The target was a DUF4280 domain-containing protein from Aquimarina, and the sequence shown may be one domain of it: MTASTEYLRGGDQLECNQGSAPANLTTTNGKQVNIESQSCANETDKNVGANIPTFGTCNVLSGPCAPVVTNWLATKPDVNIGGSKALLKSSTIPCTVGGIVKPK
The binder was a minibinder of 91 residues, and this was its starting design: MKKYRVVIERNDEELGMNVPVFEEEVETDATIVRDLLSKIAGIVEKYAKLAGVSVSDLDMNNKIPEDAKPGDAVGIVLDGKLYDIIITRIN

Computed backbone of the complex, before any changes:
Amino acid sequence: MTASTEYLRGGDQLECNQGSAPANLTTTNGKQVNIESQSCANETDKNVGANIPTFGTCNVLSGPCAPVVTNWLATKPDVNIGGSKALLKSSTIPCTVGGIVKPK
Amino acid sequence: MKKYRVVIERNDEELGMNVPVFEEEVETDATIVRDLLSKIAGIVEKYAKLAGVSVSDLDMNNKIPEDAKPGDAVGIVLDGKLYDIIITRIN
Repeated sequence: MTASTEYLRGGDQLECNQGSAPANLTTTNGKQVNIESQSCANETDKNVGANIPTFGTCNVLSGPCAPVVTNWLATKPDVNIGGSKALLKSSTIPCTVGGIVKPK
Repeated sequence: MKKYRVVIERNDEELGMNVPVFEEEVETDATIVRDLLSKIAGIVEKYAKLAGVSVSDLDMNNKIPEDAKPGDAVGIVLDGKLYDIIITRIN
């Protein structure tokens, strides 16, 4: 079974497995590599607030989501956008509070 | 003139990776992906046919970023089935 690679883009929904609601990724890498008019994300799109939203409430905190993320994992290994690897719909970014953020 | 490397990748489920199946350098001052890819239109049509899609279904109307550095992808075109076209600035 073969399928095209799915790139993660600005406007795509993210969810945290400890969160109550999905929310959208925002890209700020500025390189304007677009698929269907949405900018592809890269590894630099990892800043809370600018790129990574909050996900409602957090089961670990028993209160509002306050993410503390590390770095994107499972990136596209051979496609660079602005010198940093492109992200895929299979990419994840761990939250050190206790959740895992991933595209929906 | 600007130079780009066009690579077509096939998603290979057995290897769990994309495999390059075509590569060519294109020299052009095009500012839109479609105009760049028109330099290899026969190849684009060949791979669209292999995937069972029409070239007219491919989203090729995106601008090519003018400020790209060597090694940066400037365009990605997906057929939604089998092949991805990756365009990289060389110079």

The site on the target was mostly loop. It took in the N-terminal end, from Met1 to Tyr7, with Thr5 in a helix; the stretch from Lys31 to Cys40; and the stretch from Lys76 to Gly83. It offered a mixture of chemistry: positive charge at Lys76, negative charge at Glu36 and Asp78, nonpolar surface at Val33, Ile35 and Val79, and exposed backbone around the glycines.

The starting binder met this surface with its strands and loops. In strand 1, Glu9 formed a salt bridge with target Lys76, although target Asp78 was a like charge nearby. In strand 3, Ile76 packed against target Tyr7, Val33 and Ile35, and in strand 4, Ile86 packed against target Val79. From the loops, the side chains of Asp59, Asn62 and Asp72 hydrogen-bonded to the target backbone at Glu36, Asn34 and Gly83.

Every structure here was computed, and so was every verdict on binding, which was read from the modelled interfaces; nothing was measured. Each mutant was compared with the best design so far, which I'll call the parent.

The first mutant combined N11E in strand 1, F22E in strand 2 and R34K in helix 1. It was predicted to bind better than the starting design, and it became the parent. The contacts did not explain why. Asn11 had made only marginal contact with target Thr5, and Glu11 made no steady contact. Positions 22 and 34 did not touch the target before or after, and Asp59 even lost its packing on target Glu36. The three substitutions came as a set, so none could be credited alone.

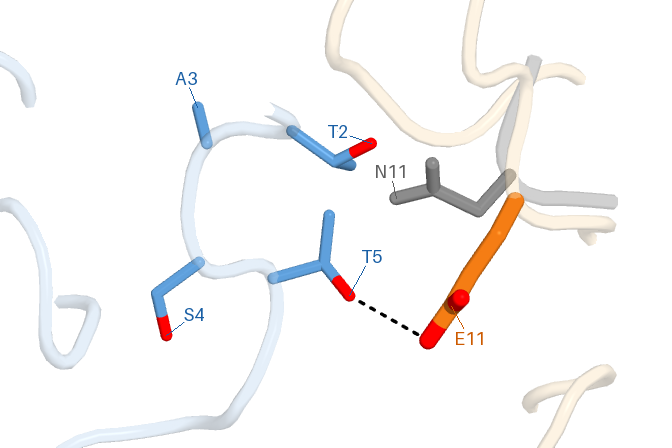
N11E near target Thr2, Ala3, Ser4 and Thr5, with the old side chain in gray, the new one in orange and the target residues in blue. The close-ups each come from a single predicted structure, whose polar contacts are dashed; some don't hold up in repeat predictions, and the text doesn't count them.

The next mutant carried E11Y, D72R and G80R. Its predicted binding was far weaker, and the parent stayed. The model no longer placed this binder reliably on the target. In the parent, Asp72 had packed on target Gly82 and hydrogen-bonded to the backbone of Gly83, while Gly80 lay at the fringe of target Glu6. D72R reversed the charge at a residue that was making a hydrogen bond, which may have hurt, but the other two substitutions could have contributed as much.

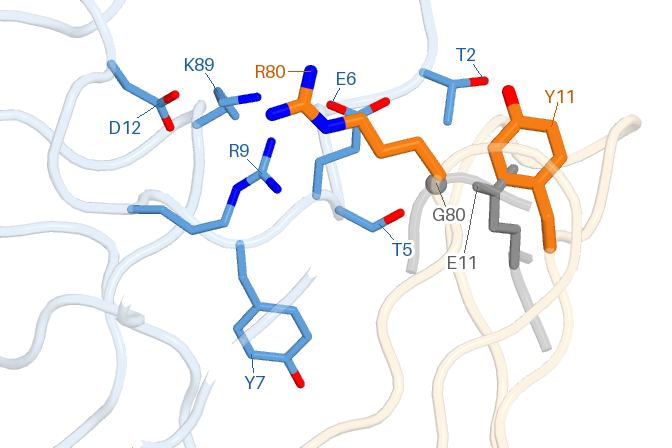
G80R and E11Y laid onto the earlier design's pose, with target Thr2, Thr5, Glu6, Tyr7, Arg9, Asp12 and Lys89.

Then came D67M, D72H and V74L together. This mutant was predicted to bind much worse and was dropped. Again the binder had no dependable position in the model. Asp67 had been near target Lys31 and Val74 near target Val33, both only in passing, so Asp72 had the most to lose: its packing on Gly82 and its hydrogen bond to the Gly83 backbone. Histidine is bulkier and lacks aspartate's negative charge, a plausible but unisolated cause.

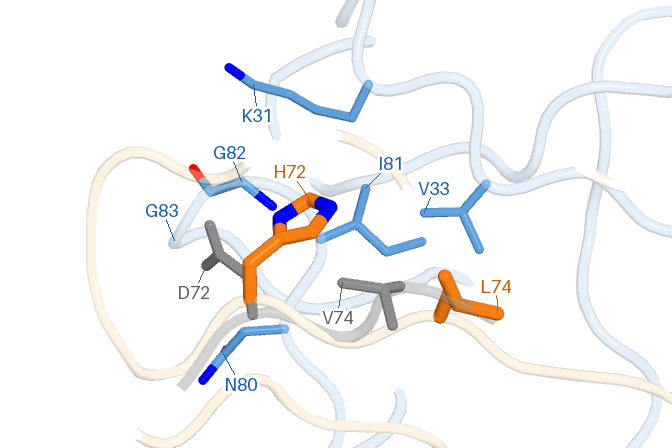
D72H and V74L laid onto the earlier design's pose, with target Lys31, Val33, Asn80, Ile81, Gly82 and Gly83.

E9F was tested by itself, in strand 1. The substitution was predicted to be strongly deleterious, so Glu9 stayed. Glu9 had held a salt bridge with target Lys76. Phe9 had only a glancing contact with target Asp78, and some new packing of binder Asn62 on target Asn34 did not make up the difference. The likely reason is simple: phenylalanine has no charge with which to pair with a lysine.

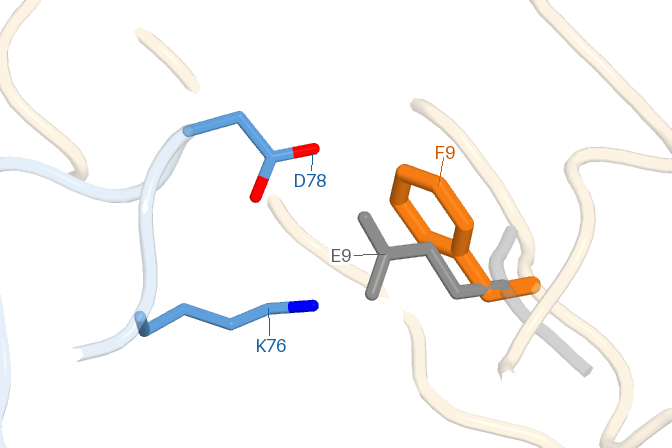
E9F beside target Lys76 and Asp78.

Another mutant joined G75K and I76F in strand 3 with I86M in strand 4. Predicted binding was far weaker than the parent's, and nothing was carried forward. The model lost its confident placement of the binder. Ile76 had packed on target Tyr7, Val33 and Ile35, Ile86 on target Val79, and Gly75 had sat at the edge of Val33. Lysine brought bulk and charge to a spot beside a nonpolar residue, which may have been disruptive, but the trial could not separate it from the two hydrophobic swaps.

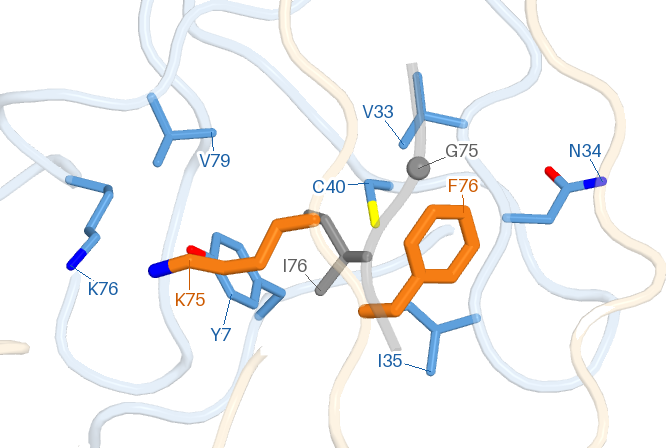
I76F and G75K laid onto the earlier design's pose, with target Tyr7, Val33, Asn34, Ile35, Cys40, Lys76 and Val79.

E11D, K63A and D67R were made together next. The mutant was predicted to bind much worse, and the parent was kept. Here the binder shifted on the target. Asp79 lost its contacts with target Glu6 and Tyr7, including a hydrogen bond to the Tyr7 backbone, while Leu78 gained packing on target Ile35. Positions 11 and 63 had no steady contact in either model. D67R placed a positive charge where the parent had a negative one near target Lys31, so repulsion may have contributed to the shift.

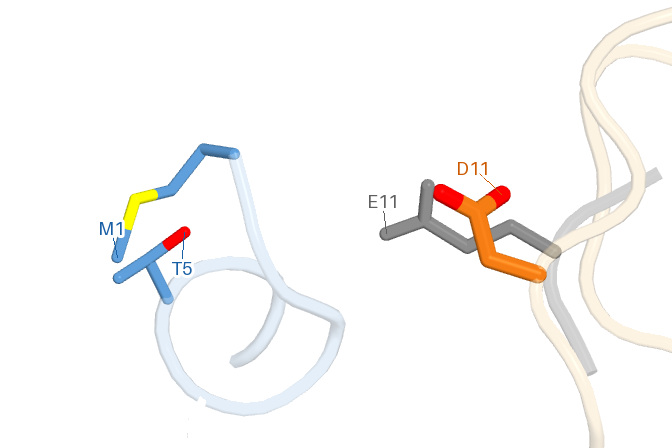
E11D beside target Met1 and Thr5.

D84S was a single substitution in strand 4. It was predicted to be highly deleterious, and Asp84 was retained. Asp84 had made only slight contact with target Thr5 and Tyr7, yet with serine the model could not settle on a reliable pose. Serine is smaller and has no negative charge, so the loss of that charge may matter here. Even so, such light contacts did not account for so large an effect.

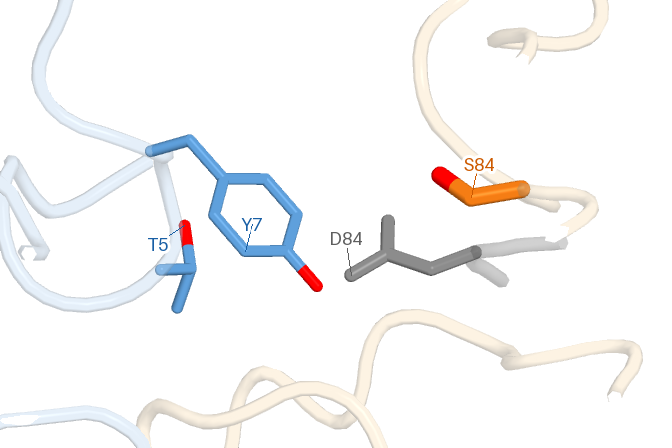
D84S beside target Thr5 and Tyr7.

The following mutant held E13Q, G71S and I86L. Predicted binding was much weaker, and the parent remained in place. This was a puzzle, because the listed contacts hardly changed. Position 13 had no steady contact before or after, position 71 stayed at the margin of target Asn80, and Leu86 still packed on target Val79 as Ile86 had. The contacts gave no explanation, and the blame could not be assigned to any one substitution.

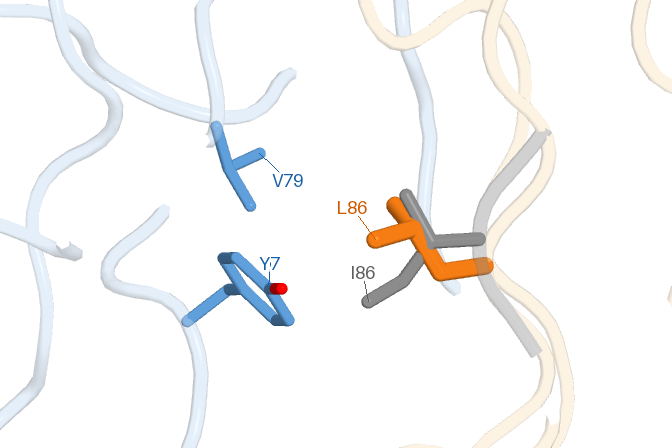
I86L beside target Tyr7 and Val79.

P65S, D72G and G75R were also tried as a group. The mutant was predicted to bind far worse than the parent, which was left unchanged. Its placement on the target was not reliable. Pro65 and Gly75 had been peripheral, near target Lys31 and Val33. Asp72 had been making real contacts with target Gly82 and the Gly83 backbone, and glycine has no side chain to replace them. That loss was one likely contributor, with the new arginine at position 75 another possibility.

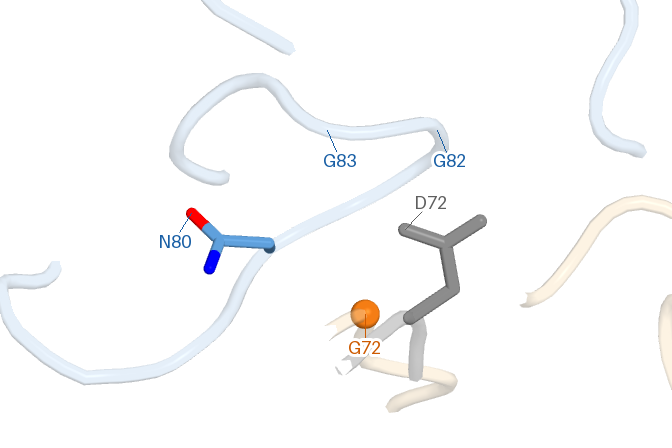
D72G laid onto the earlier design's pose, with target Asn80, Gly82 and Gly83.

L78R, in strand 3, was made alone. It was predicted to be beneficial, and Arg78 was carried into the new parent. Leu78 had made no steady contact. Arg78 packed on target Ile35 and formed a salt bridge with target Glu36, despite the like charge of target Arg9 nearby. Elsewhere, Glu11 now packed on target Thr5 and the Asn18 side chain hydrogen-bonded to the Thr5 backbone, while Asp79 lost its contacts with target Glu6 and Tyr7. The opposite charges of arginine and glutamate probably explained much of the gain.

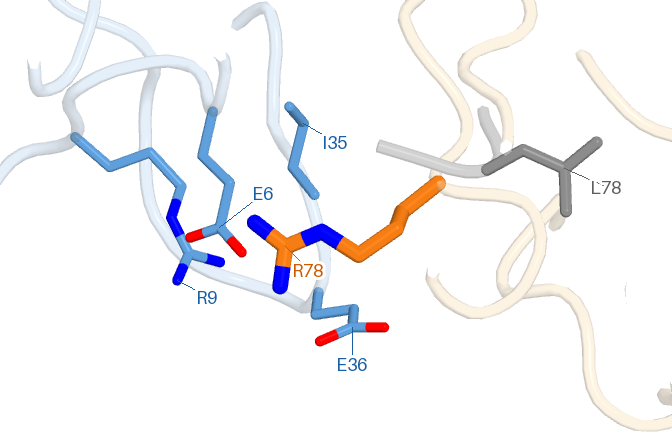
L78R beside target Glu6, Arg9, Ile35 and Glu36.

I86V followed on that parent. Binding was predicted to be stronger again, so Val86 was kept. Valine is a slightly smaller hydrophobic residue, and it still packed on target Val79. The visible changes were in strand 2: Met17 now packed on target Pro77, and Asn18 hydrogen-bonded to the side chain of target Thr5, no longer to its backbone, while its own backbone bonded to Lys76. Perhaps the smaller side chain allowed a better overall fit, though the contacts showed only the result.

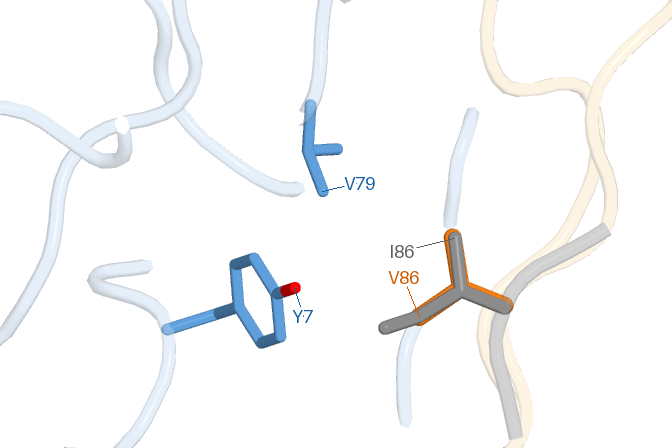
I86V beside target Tyr7 and Val79.

E9D shortened the acid in strand 1 without changing its charge. Predicted binding was far weaker, and Glu9 stayed. In the parent, Glu9 hydrogen-bonded to target Tyr7 and formed the salt bridge with target Lys76. Asp9 kept neither; what remained was its like charge near target Asp78. Met17 also lost its packing on Pro77, and Asn18 its backbone bond to Lys76. Aspartate was probably too short to keep the parent's contacts.

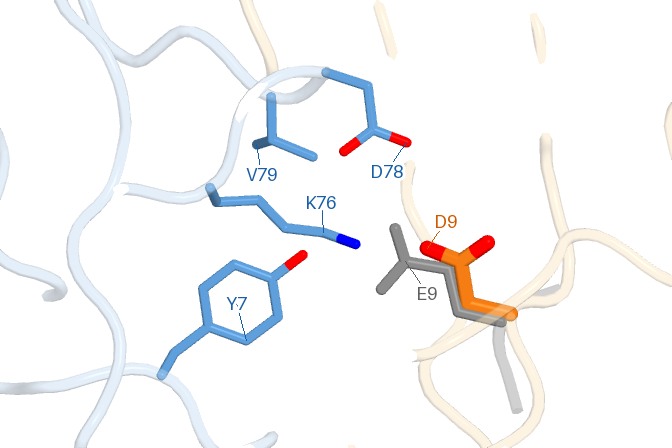
E9D beside target Tyr7, Lys76, Asp78 and Val79.

D72E lengthened the acid in the loop. This substitution was predicted to be neutral, and the parent was not replaced. Glu72 still packed on target Gly82 but lost the hydrogen bond to the Gly83 backbone, and Asn18 lost its bond to target Thr5. Keeping the negative charge and the packing may have been enough to offset those losses.

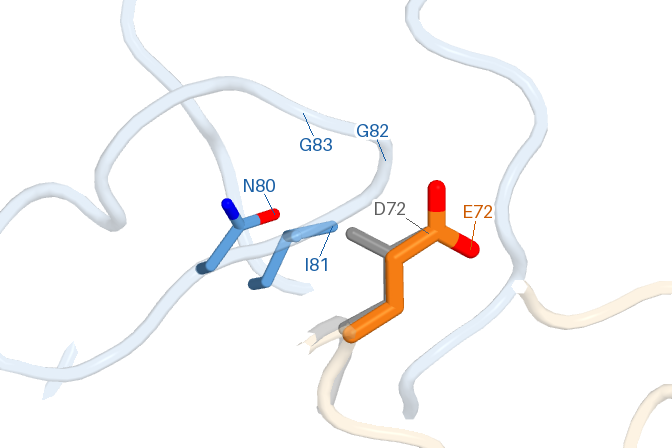
D72E beside target Asn80, Ile81, Gly82 and Gly83.

D59K reversed a charge in the loop facing target Glu36. The mutant was predicted to bind much worse, and Asp59 was retained. On charge alone, lysine might have seemed well suited to a glutamate, but it only packed on Glu36, as Asp59 had, with no salt bridge. Meanwhile binder Asp79 came close to Glu36, Glu11 lost its packing on target Thr2, and Val86 gained packing on Tyr7. Repulsion between Asp79 and Glu36 may have contributed, but it hardly explained the size of the drop.

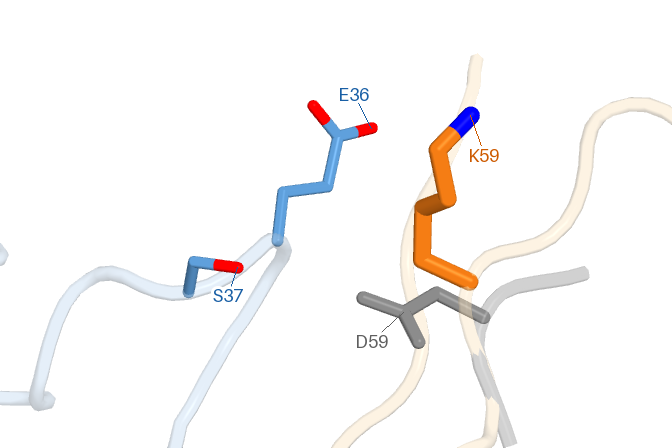
D59K beside target Glu36 and Ser37.

D59E kept the charge at that position and added length. Its predicted binding was also far weaker, and the parent held. Locally, Glu59 looked better connected: it kept its packing on target Glu36 and gained hydrogen bonds to Ser37 and to the backbone of Glu36 and Ser37. Yet Asp79 again came near Glu36, Glu11 again lost its packing on Thr2, and Met17 left Pro77. The added local bonds evidently did not secure a better prediction, and the contacts left the reason open.

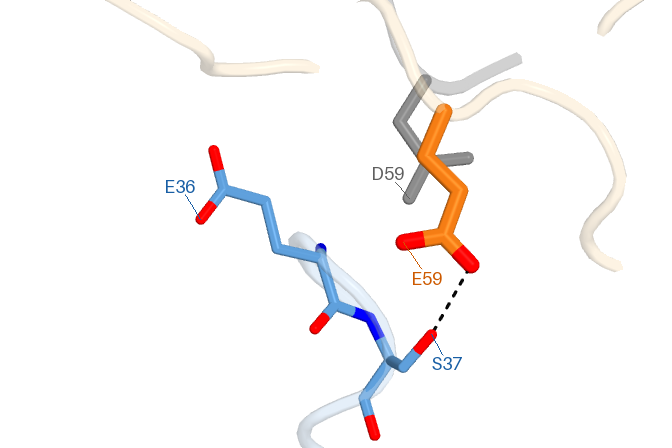
D59E beside target Glu36 and Ser37.

E11Y was then tested alone. It was predicted to be strongly deleterious, and Glu11 stayed. In this parent, Glu11 hydrogen-bonded to target Thr2, both side chain and backbone, and packed on Thr2 and Thr5. Tyr11 packed on target Glu6 instead, and Asn18 lost its bond to Thr5. Arg78 gained packing on Glu36, which was not enough to compensate. The bulky, uncharged aromatic ring probably could not replace the contacts of the smaller acid.

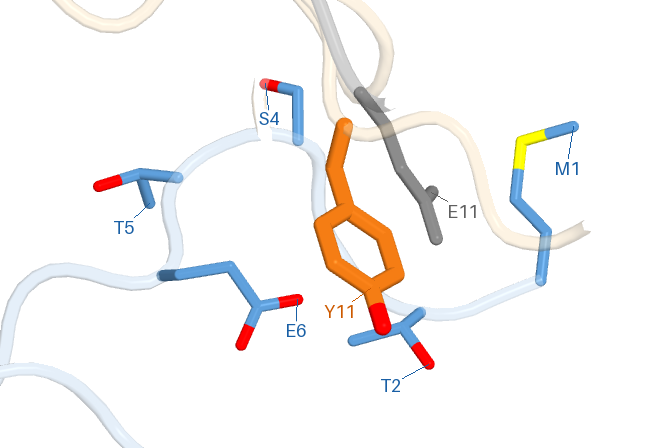
E11Y beside target Met1, Thr2, Ser4, Thr5 and Glu6.

The best design overall therefore carried N11E, F22E, R34K, L78R and I86V, and it was predicted to bind far better than the starting design: MKKYRVVIEREDEELGMNVPVEEEEVETDATIVKDLLSKIAGIVEKYAKLAGVSVSDLDMNNKIPEDAKPGDAVGIVRDGKLYDIVITRIN

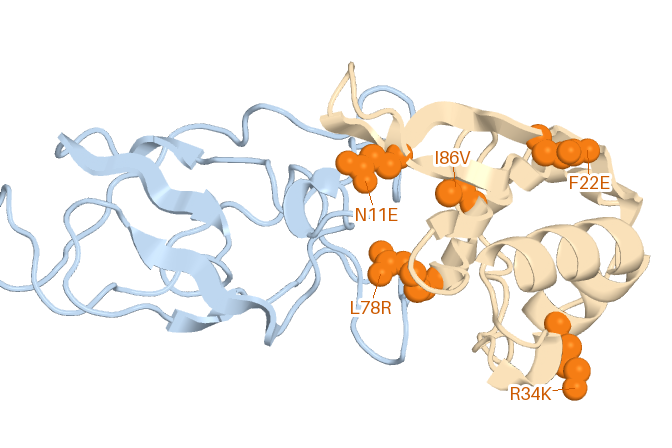
The whole final complex, with the target in pale blue, the binder in pale orange and the side chains that differ from the start as orange spheres.

So what did the predictions favor for this target? In strand 1, they favored glutamate at position 9, where it reached Lys76 and Tyr7; both phenylalanine and the shorter aspartate were much worse. They also favored glutamate at position 11 over tyrosine once it was bonded to Thr2, although its first arrival was never separated from F22E and R34K.

In strand 3, arginine at position 78 suited the acidic patch. It first paired with Glu36, and in the final model it paired with Glu6 while packing on Ile35. Ile76 covered Tyr7, Val33 and Ile35 throughout, and its only replacement, phenylalanine, was tested in a group. In strand 4, position 86 called for a compact hydrophobic residue against Val79: valine beat isoleucine, while leucine and methionine appeared only in failing groups. Asp84 was also worth keeping, since serine alone was predicted to be much worse.

In the loops, aspartate was favored at position 59, where neither lysine nor glutamate was tolerated. Position 72 accepted either acid; arginine, histidine and glycine there all came in groups that did badly, so the case against them is suggestive. The same caution applies to lysine or arginine at Gly75.

The broad advice is to keep acids of the right length near Lys76 and Thr2, a positive charge near Glu6 and Glu36, and small hydrophobic residues against the nonpolar patches. An added local contact should not be trusted by itself: D59E gained several and was still predicted to bind far worse.